# Designing a minibinder for the ribosome maturation factor RimM

The target is RimM from Bacillales, a protein that helps assemble the small ribosomal subunit. The sequence used here may be one domain of it.

Target sequence: MTTPESFVVGNIVKPQGLHGEVRVKIRTDFPEMRFSPGSSLTLVHSRAELPSSVTVAHSRRHRGVYIVKFREFDSIDEVEKLRGAEIRIPKDALHELGEHEYYFHEIIGCDVFTTDGAHVGTVKEILQPGANDVWVVKRQGSQKDLYLPYIADVVKQVFPEQKRIVIEWMEGLE

The chosen site is mixed in character. The target's strand residues E101, Y102 and Y103, with F104 beside them, offer exposed backbone and an acidic side chain. Its loop residues N132 and D133 are polar, while L127, P129, V134, Y147 and P149 form a largely nonpolar surface. I151, D153 and M170 lie toward another edge.

The binder is a 72-residue minibinder.

Starting design: RRYSEGPNGRGRTTPRDGRSAPFFPRILRAKTNAERAAIAREALEALRDEETDEEYELLREVLDVFIEQARP

In the starting model, the binder's strand 1 runs along the target's strand, with T13 sharing backbone hydrogen bonds with Y102. Binder helix 1 lies near the target's N132, P149 and M170, and binder helix 3 covers P129, V134 and Y147. Every structure and every ranking below was computed, and only experiments could confirm them.

## Trial 1: E55L

Mutation E55L, in binder helix 3, was predicted to be damaging, so the starting design remained the working design. E55 had rested against the target's P129 and G130. With leucine, the model gave no reliable placement of the binder, so no replacement contacts can be described. One possible reason is that losing a negative charge on this helix was unfavorable.

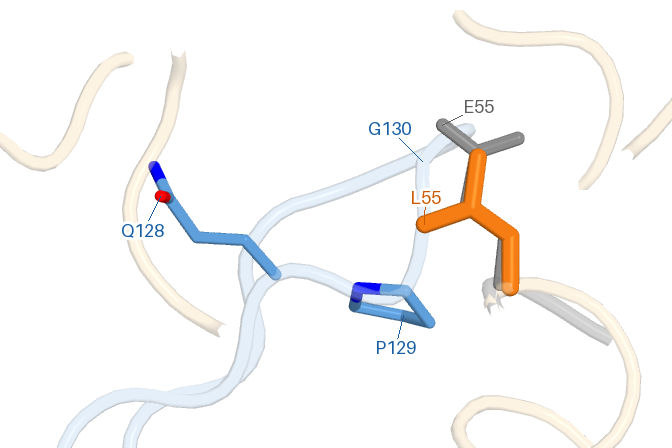
E55L in binder helix 3, with the old side chain gray, the new one orange and the target's Q128, P129 and G130 blue. These views use one predicted model apiece and draw its polar contacts as dashes; the text counts only contacts that most of the models share.

## Trial 2: L59Y

Mutation L59Y, one helical turn further along, ranked lower than the working design and was not kept. L59 had only brushed the target's P129. The tyrosine variant had no dependable modelled pose, so its contacts are unknown. The larger, partly polar ring may have suited this spot less well than compact leucine.

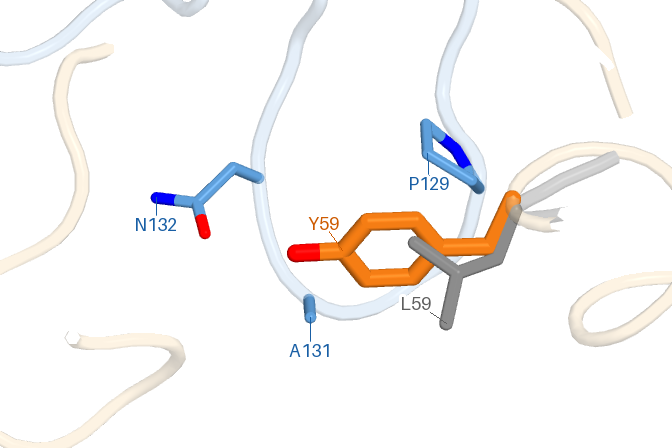
L59Y in binder helix 3, shown with the target's P129, A131 and N132.

## Trial 3: R36P

Mutation R36P, in binder helix 2, was predicted to be tolerated, with no real change in rank, and the working design stayed as it was. R36 had formed a salt bridge with the target's E171 and touched G172. Proline has no charge to offer and made no steady contact. The binder also shifted, and R2 and Y3 lost contacts with the target's E125, L127 and F104. The unchanged ranking suggests that the R36 salt bridge contributed little to the prediction.

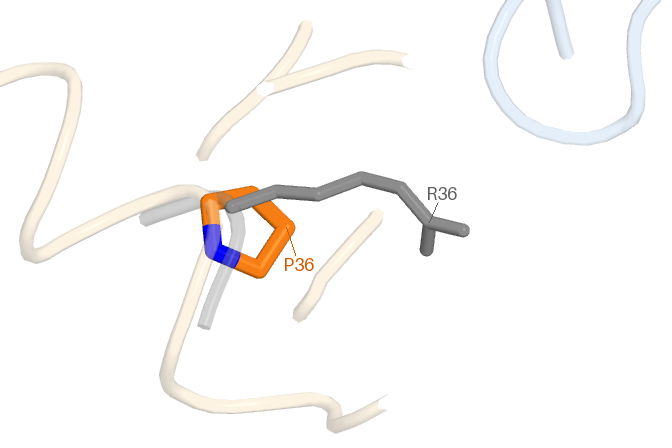
R36P in binder helix 2, with no target residue close enough to be drawn.

## Trial 4: P15E

Mutation P15E, in the loop after strand 1, was expected to leave affinity about where it was, so it was not carried forward. P15 had touched the target's H100 and Y150. E15 kept those contacts, reached I151 and A152, and added hydrogen bonds to the backbone of H100 and A152. Elsewhere, T13 lost Y150 and R16 lost its hydrogen bond to N132. These losses may have offset the gains.

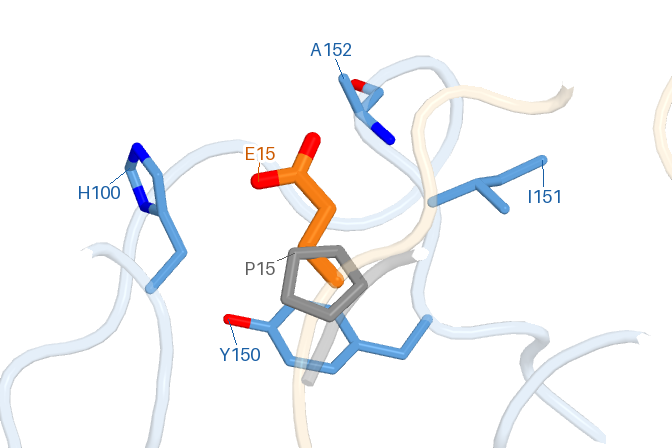
P15E in the loop after strand 1, shown with the target's H100, Y150, I151 and A152.

## Trial 5: L28I

Mutation L28I, in binder helix 1, ranked level with the working design, which was retained. L28 had covered the target's P149, M170, G172 and L173. I28 kept P149 and M170 and gained V154, but lost the other two, along with a backbone hydrogen bond to G172. R16, S20 and A21 also lost hydrogen bonds to N132. Both side chains are nonpolar and similar in size, which may be why the swap was tolerated.

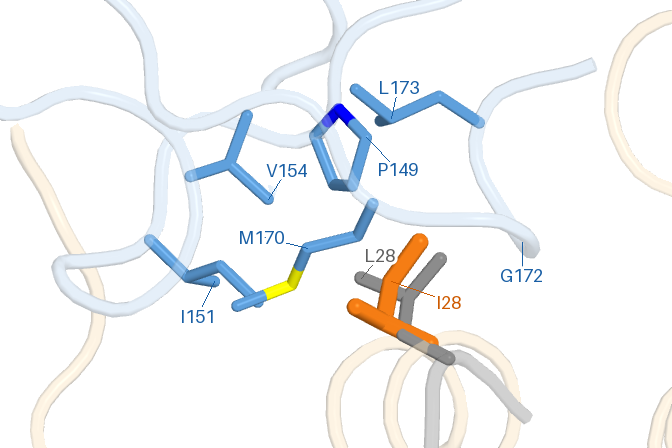
L28I in binder helix 1, shown with the target's P149, I151, V154, M170, G172 and L173.

## Trial 6: A30N

Mutation A30N, in the loop after helix 1, was predicted to be strongly damaging and was rejected. A30 had no steady contact with the target, and the asparagine variant gave no trustworthy pose. The contacts therefore do not explain the large drop. An effect on the binder's own fold is possible but was not shown.

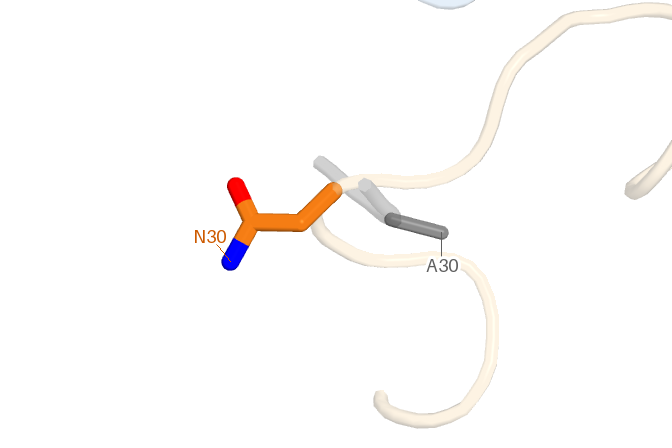
A30N in the loop after binder helix 1, with no target residue close enough to be drawn.

## Trial 7: R1W

Mutation R1W, at the binder's first residue, made no meaningful difference to predicted affinity, and the working design was unchanged. Both R1 and W1 only grazed the target's Q128. Small changes appeared elsewhere: F24 gained V134, while R12, S20 and A21 each lost a contact. A side chain so marginal to the interface may simply have little influence.

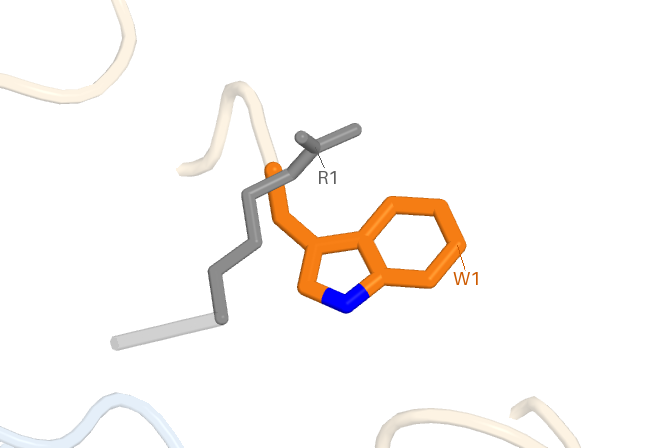
R1W at the start of the binder, with no target residue close enough to be drawn.

## Trial 8: V62I

Mutation V62I, in binder helix 3, was predicted to be advantageous and became part of the working design. V62 had touched only the target's V134. The slightly larger I62 also reached L127, P129 and Y147, and nearby F66 now met Y147 and P149. S20 and A21 lost hydrogen bonds to N132. The extra nonpolar contact probably outweighed those losses.

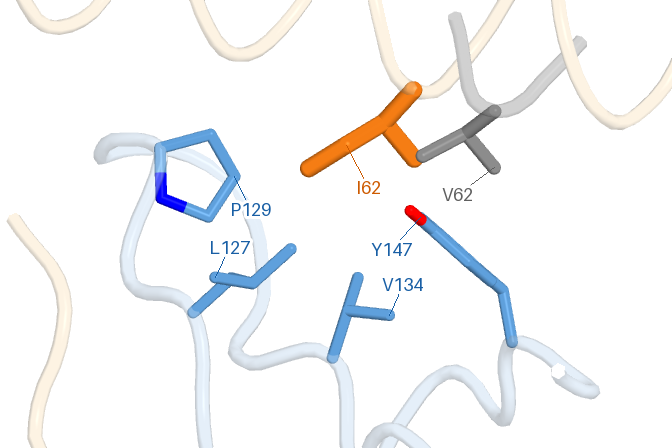
V62I in binder helix 3, shown with the target's L127, P129, V134 and Y147.

## Trial 9: F66L

Mutation F66L, tested with I62 in place, was predicted to be tolerated but brought no gain, so F66 was kept. Both side chains rested on the target's Y147 and P149. The pose moved a little, trading R16 and E51 contacts for new ones from P15, L28 and Q69. Leucine is smaller than phenylalanine but still nonpolar, which may have been enough here.

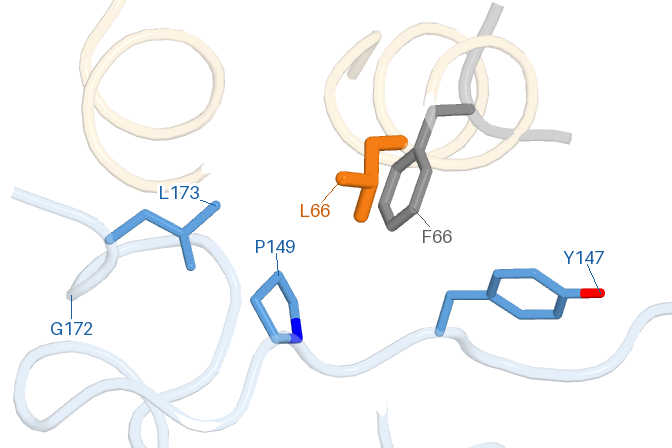
F66L in binder helix 3, shown with the target's Y147, P149, G172 and L173.

## Trial 10: R12K

Mutation R12K, in binder strand 1, ranked about equal to the working design and was not adopted. R12 had formed a salt bridge with the target's E101 and touched Y103, while its backbone bonded to Q128. K12 kept the backbone bond and still touched both E101 and Y103, though without a listed salt bridge. Retaining a positive charge near acidic E101 may explain the tolerance.

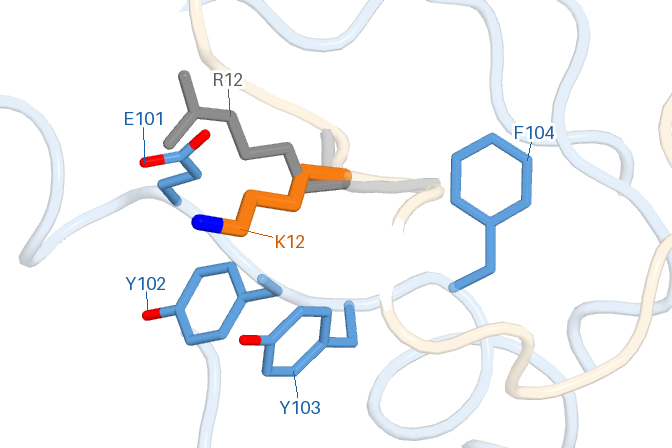
R12K in binder strand 1, shown with the target's E101, Y102, Y103 and F104.

## Trial 11: L28A

Mutation L28A, a second change at this helix 1 position, also left the predicted ranking essentially unchanged, and L28 stayed. Leucine had covered the target's M170, G172 and L173; the small alanine only skimmed P149, I151, V154 and M170. As the pose shifted, R36 gained contacts with E171 and M170, while R16, E51 and E55 lost theirs. The gains at R36 may have compensated for the smaller side chain.

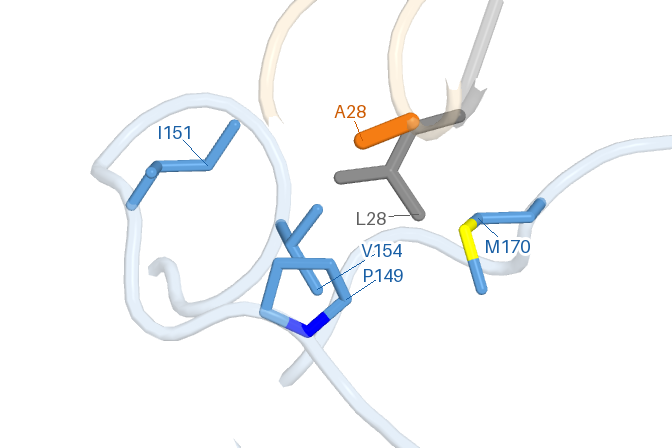
L28A in binder helix 1, shown with the target's P149, I151, V154 and M170.

## Trial 12: P25L

Mutation P25L, in binder helix 1, was expected to enhance affinity and joined V62I in the working design. P25 had touched the target's I151; L25 kept that contact and added D153. S20 and A21 recovered hydrogen bonds to N132, while R16 lost its packing there. A larger nonpolar side chain beside I151 is a plausible source of the benefit.

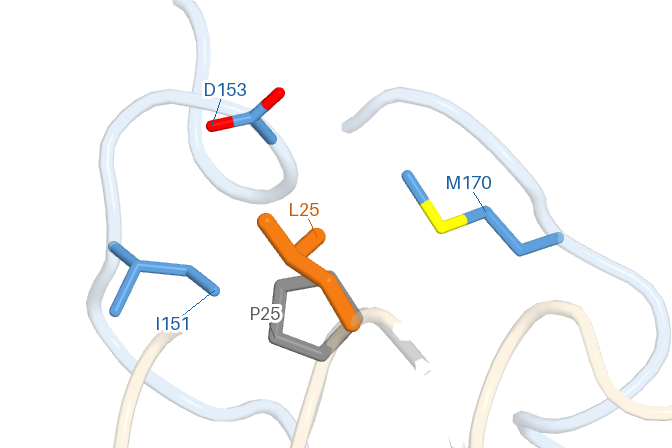
P25L in binder helix 1, shown with the target's I151, D153 and M170.

## Trial 13: L59D

Mutation L59D, at the position tried earlier with tyrosine, was expected to reduce affinity sharply and was discarded. L59 had packed against the target's P129. D59 instead formed hydrogen bonds to the backbone of G130 and A131, and R16 gained one to A131. Even so, the ranking fell. Putting a charge where a nonpolar side chain had met proline may have cost more than the new bonds returned.

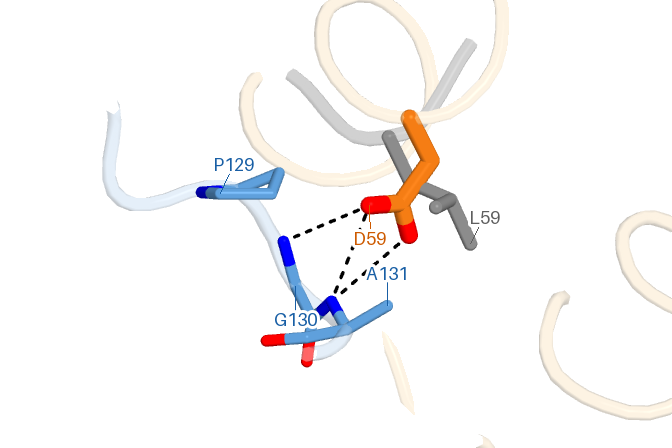
L59D in binder helix 3, shown with the target's P129, G130 and A131.

## Trial 14: I62M

Mutation I62M, at the position changed by V62I, ranked far lower, so isoleucine was retained. M62 touched the same target residues as I62: L127, P129, V134 and Y147. Its own contacts therefore do not account for the result. Around it, V65 lost Y147, and F66 lost both Y147 and P149, so weaker nonpolar cover nearby may have contributed.

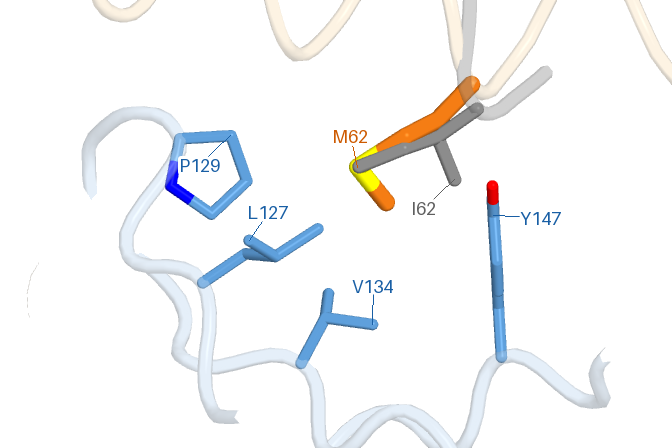
I62M in binder helix 3, shown with the target's L127, P129, V134 and Y147.

## Trial 15: D49V

Mutation D49V, in the loop before helix 3, was predicted to be damaging, and D49 was kept. Neither side chain had a steady contact with the target. The one listed change, a new contact between L25 and the target's M170, would not suggest a loss. The interface leaves this result unexplained.

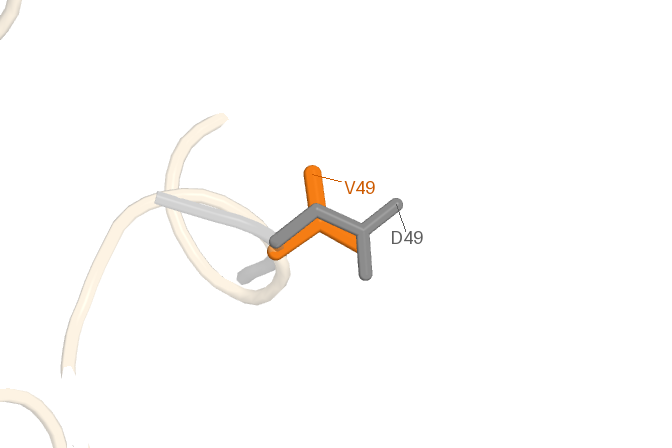
D49V in the loop before binder helix 3, with no target residue close enough to be drawn.

## Trial 16: P15M

Mutation P15M, at the loop position tried earlier with glutamate, was predicted to be strongly advantageous and entered the working design. P15 had met the target's H100 and Y150. M15 kept both, added I151 and A152, and shared a backbone hydrogen bond with H100. L25 also gained M170, while F66 lost Y147. E15 had reached the same four residues without a gain, albeit in an earlier background, so methionine's uncharged, nonpolar character may be what suits this pocket.

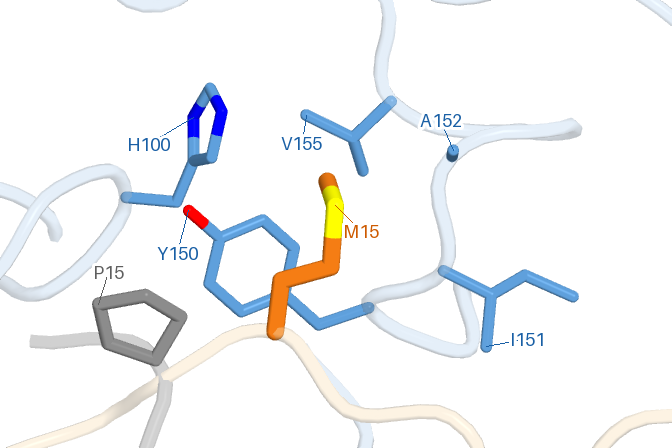
P15M in the loop after strand 1, shown with the target's H100, Y150, I151, A152 and V155.

## Trial 17: R16Y

Mutation R16Y, next to the new methionine, was expected to reduce affinity and was not kept. R16 had paired its positive charge with the target's D133, while its backbone bonded to N132. Y16 preserved the backbone bond and gained a hydrogen bond to E32, but could not replace the salt bridge. Losing that charge pairing is a likely reason for the decline.

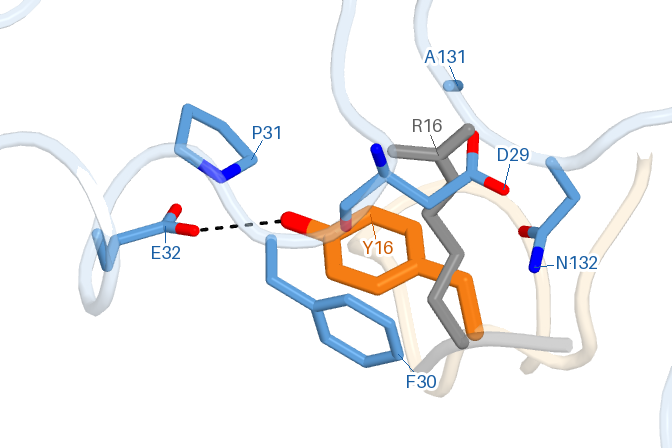
R16Y in the loop after strand 1, shown with the target's D29, F30, P31, E32, A131 and N132.

## The final design

The best design overall was the working design carrying V62I, P25L and P15M. It ranked far higher than the starting design, and its modelled interface was confident.

Final design: RRYSEGPNGRGRTTMRDGRSAPFFLRILRAKTNAERAAIAREALEALRDEETDEEYELLREILDVFIEQARP

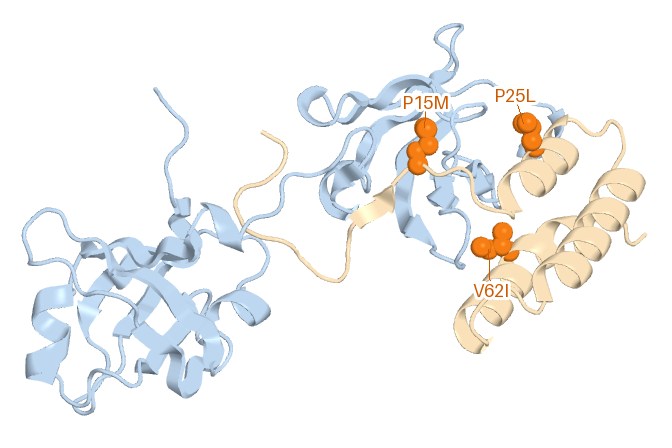
The whole final complex, with the target pale blue, the binder pale orange and the side chains that differ from the start as orange spheres.

## What this target wants from a binder

The predictions favor a binder whose strand 1 pairs with the target's strand around Y102, flanked by nonpolar side chains. Position 15 favors methionine against H100, Y150, I151 and A152; glutamate made similar contacts without a benefit. Position 25 favors leucine over proline near I151 and D153.

On helix 3, position 62 favors isoleucine over both valine and methionine, facing L127, P129 and V134. Position 59 favors leucine near P129, and both tyrosine and aspartate ranked lower. Position 66 accepts phenylalanine or leucine.

Charge matters in places. Arginine at 16 is preferred over tyrosine beside D133, and position 12 tolerates either arginine or lysine near E101. Glutamate at 55 is preferred over leucine, though the reason is uncertain.

Positions 1, 28 and 36 tolerated the changes tried, so they look like poor places to seek large gains. A30N and D49V are best avoided even though neither position touches the target. Contacts alone are an incomplete guide: I62M kept its contacts and L59D gained hydrogen bonds, yet both were predicted to be strongly damaging.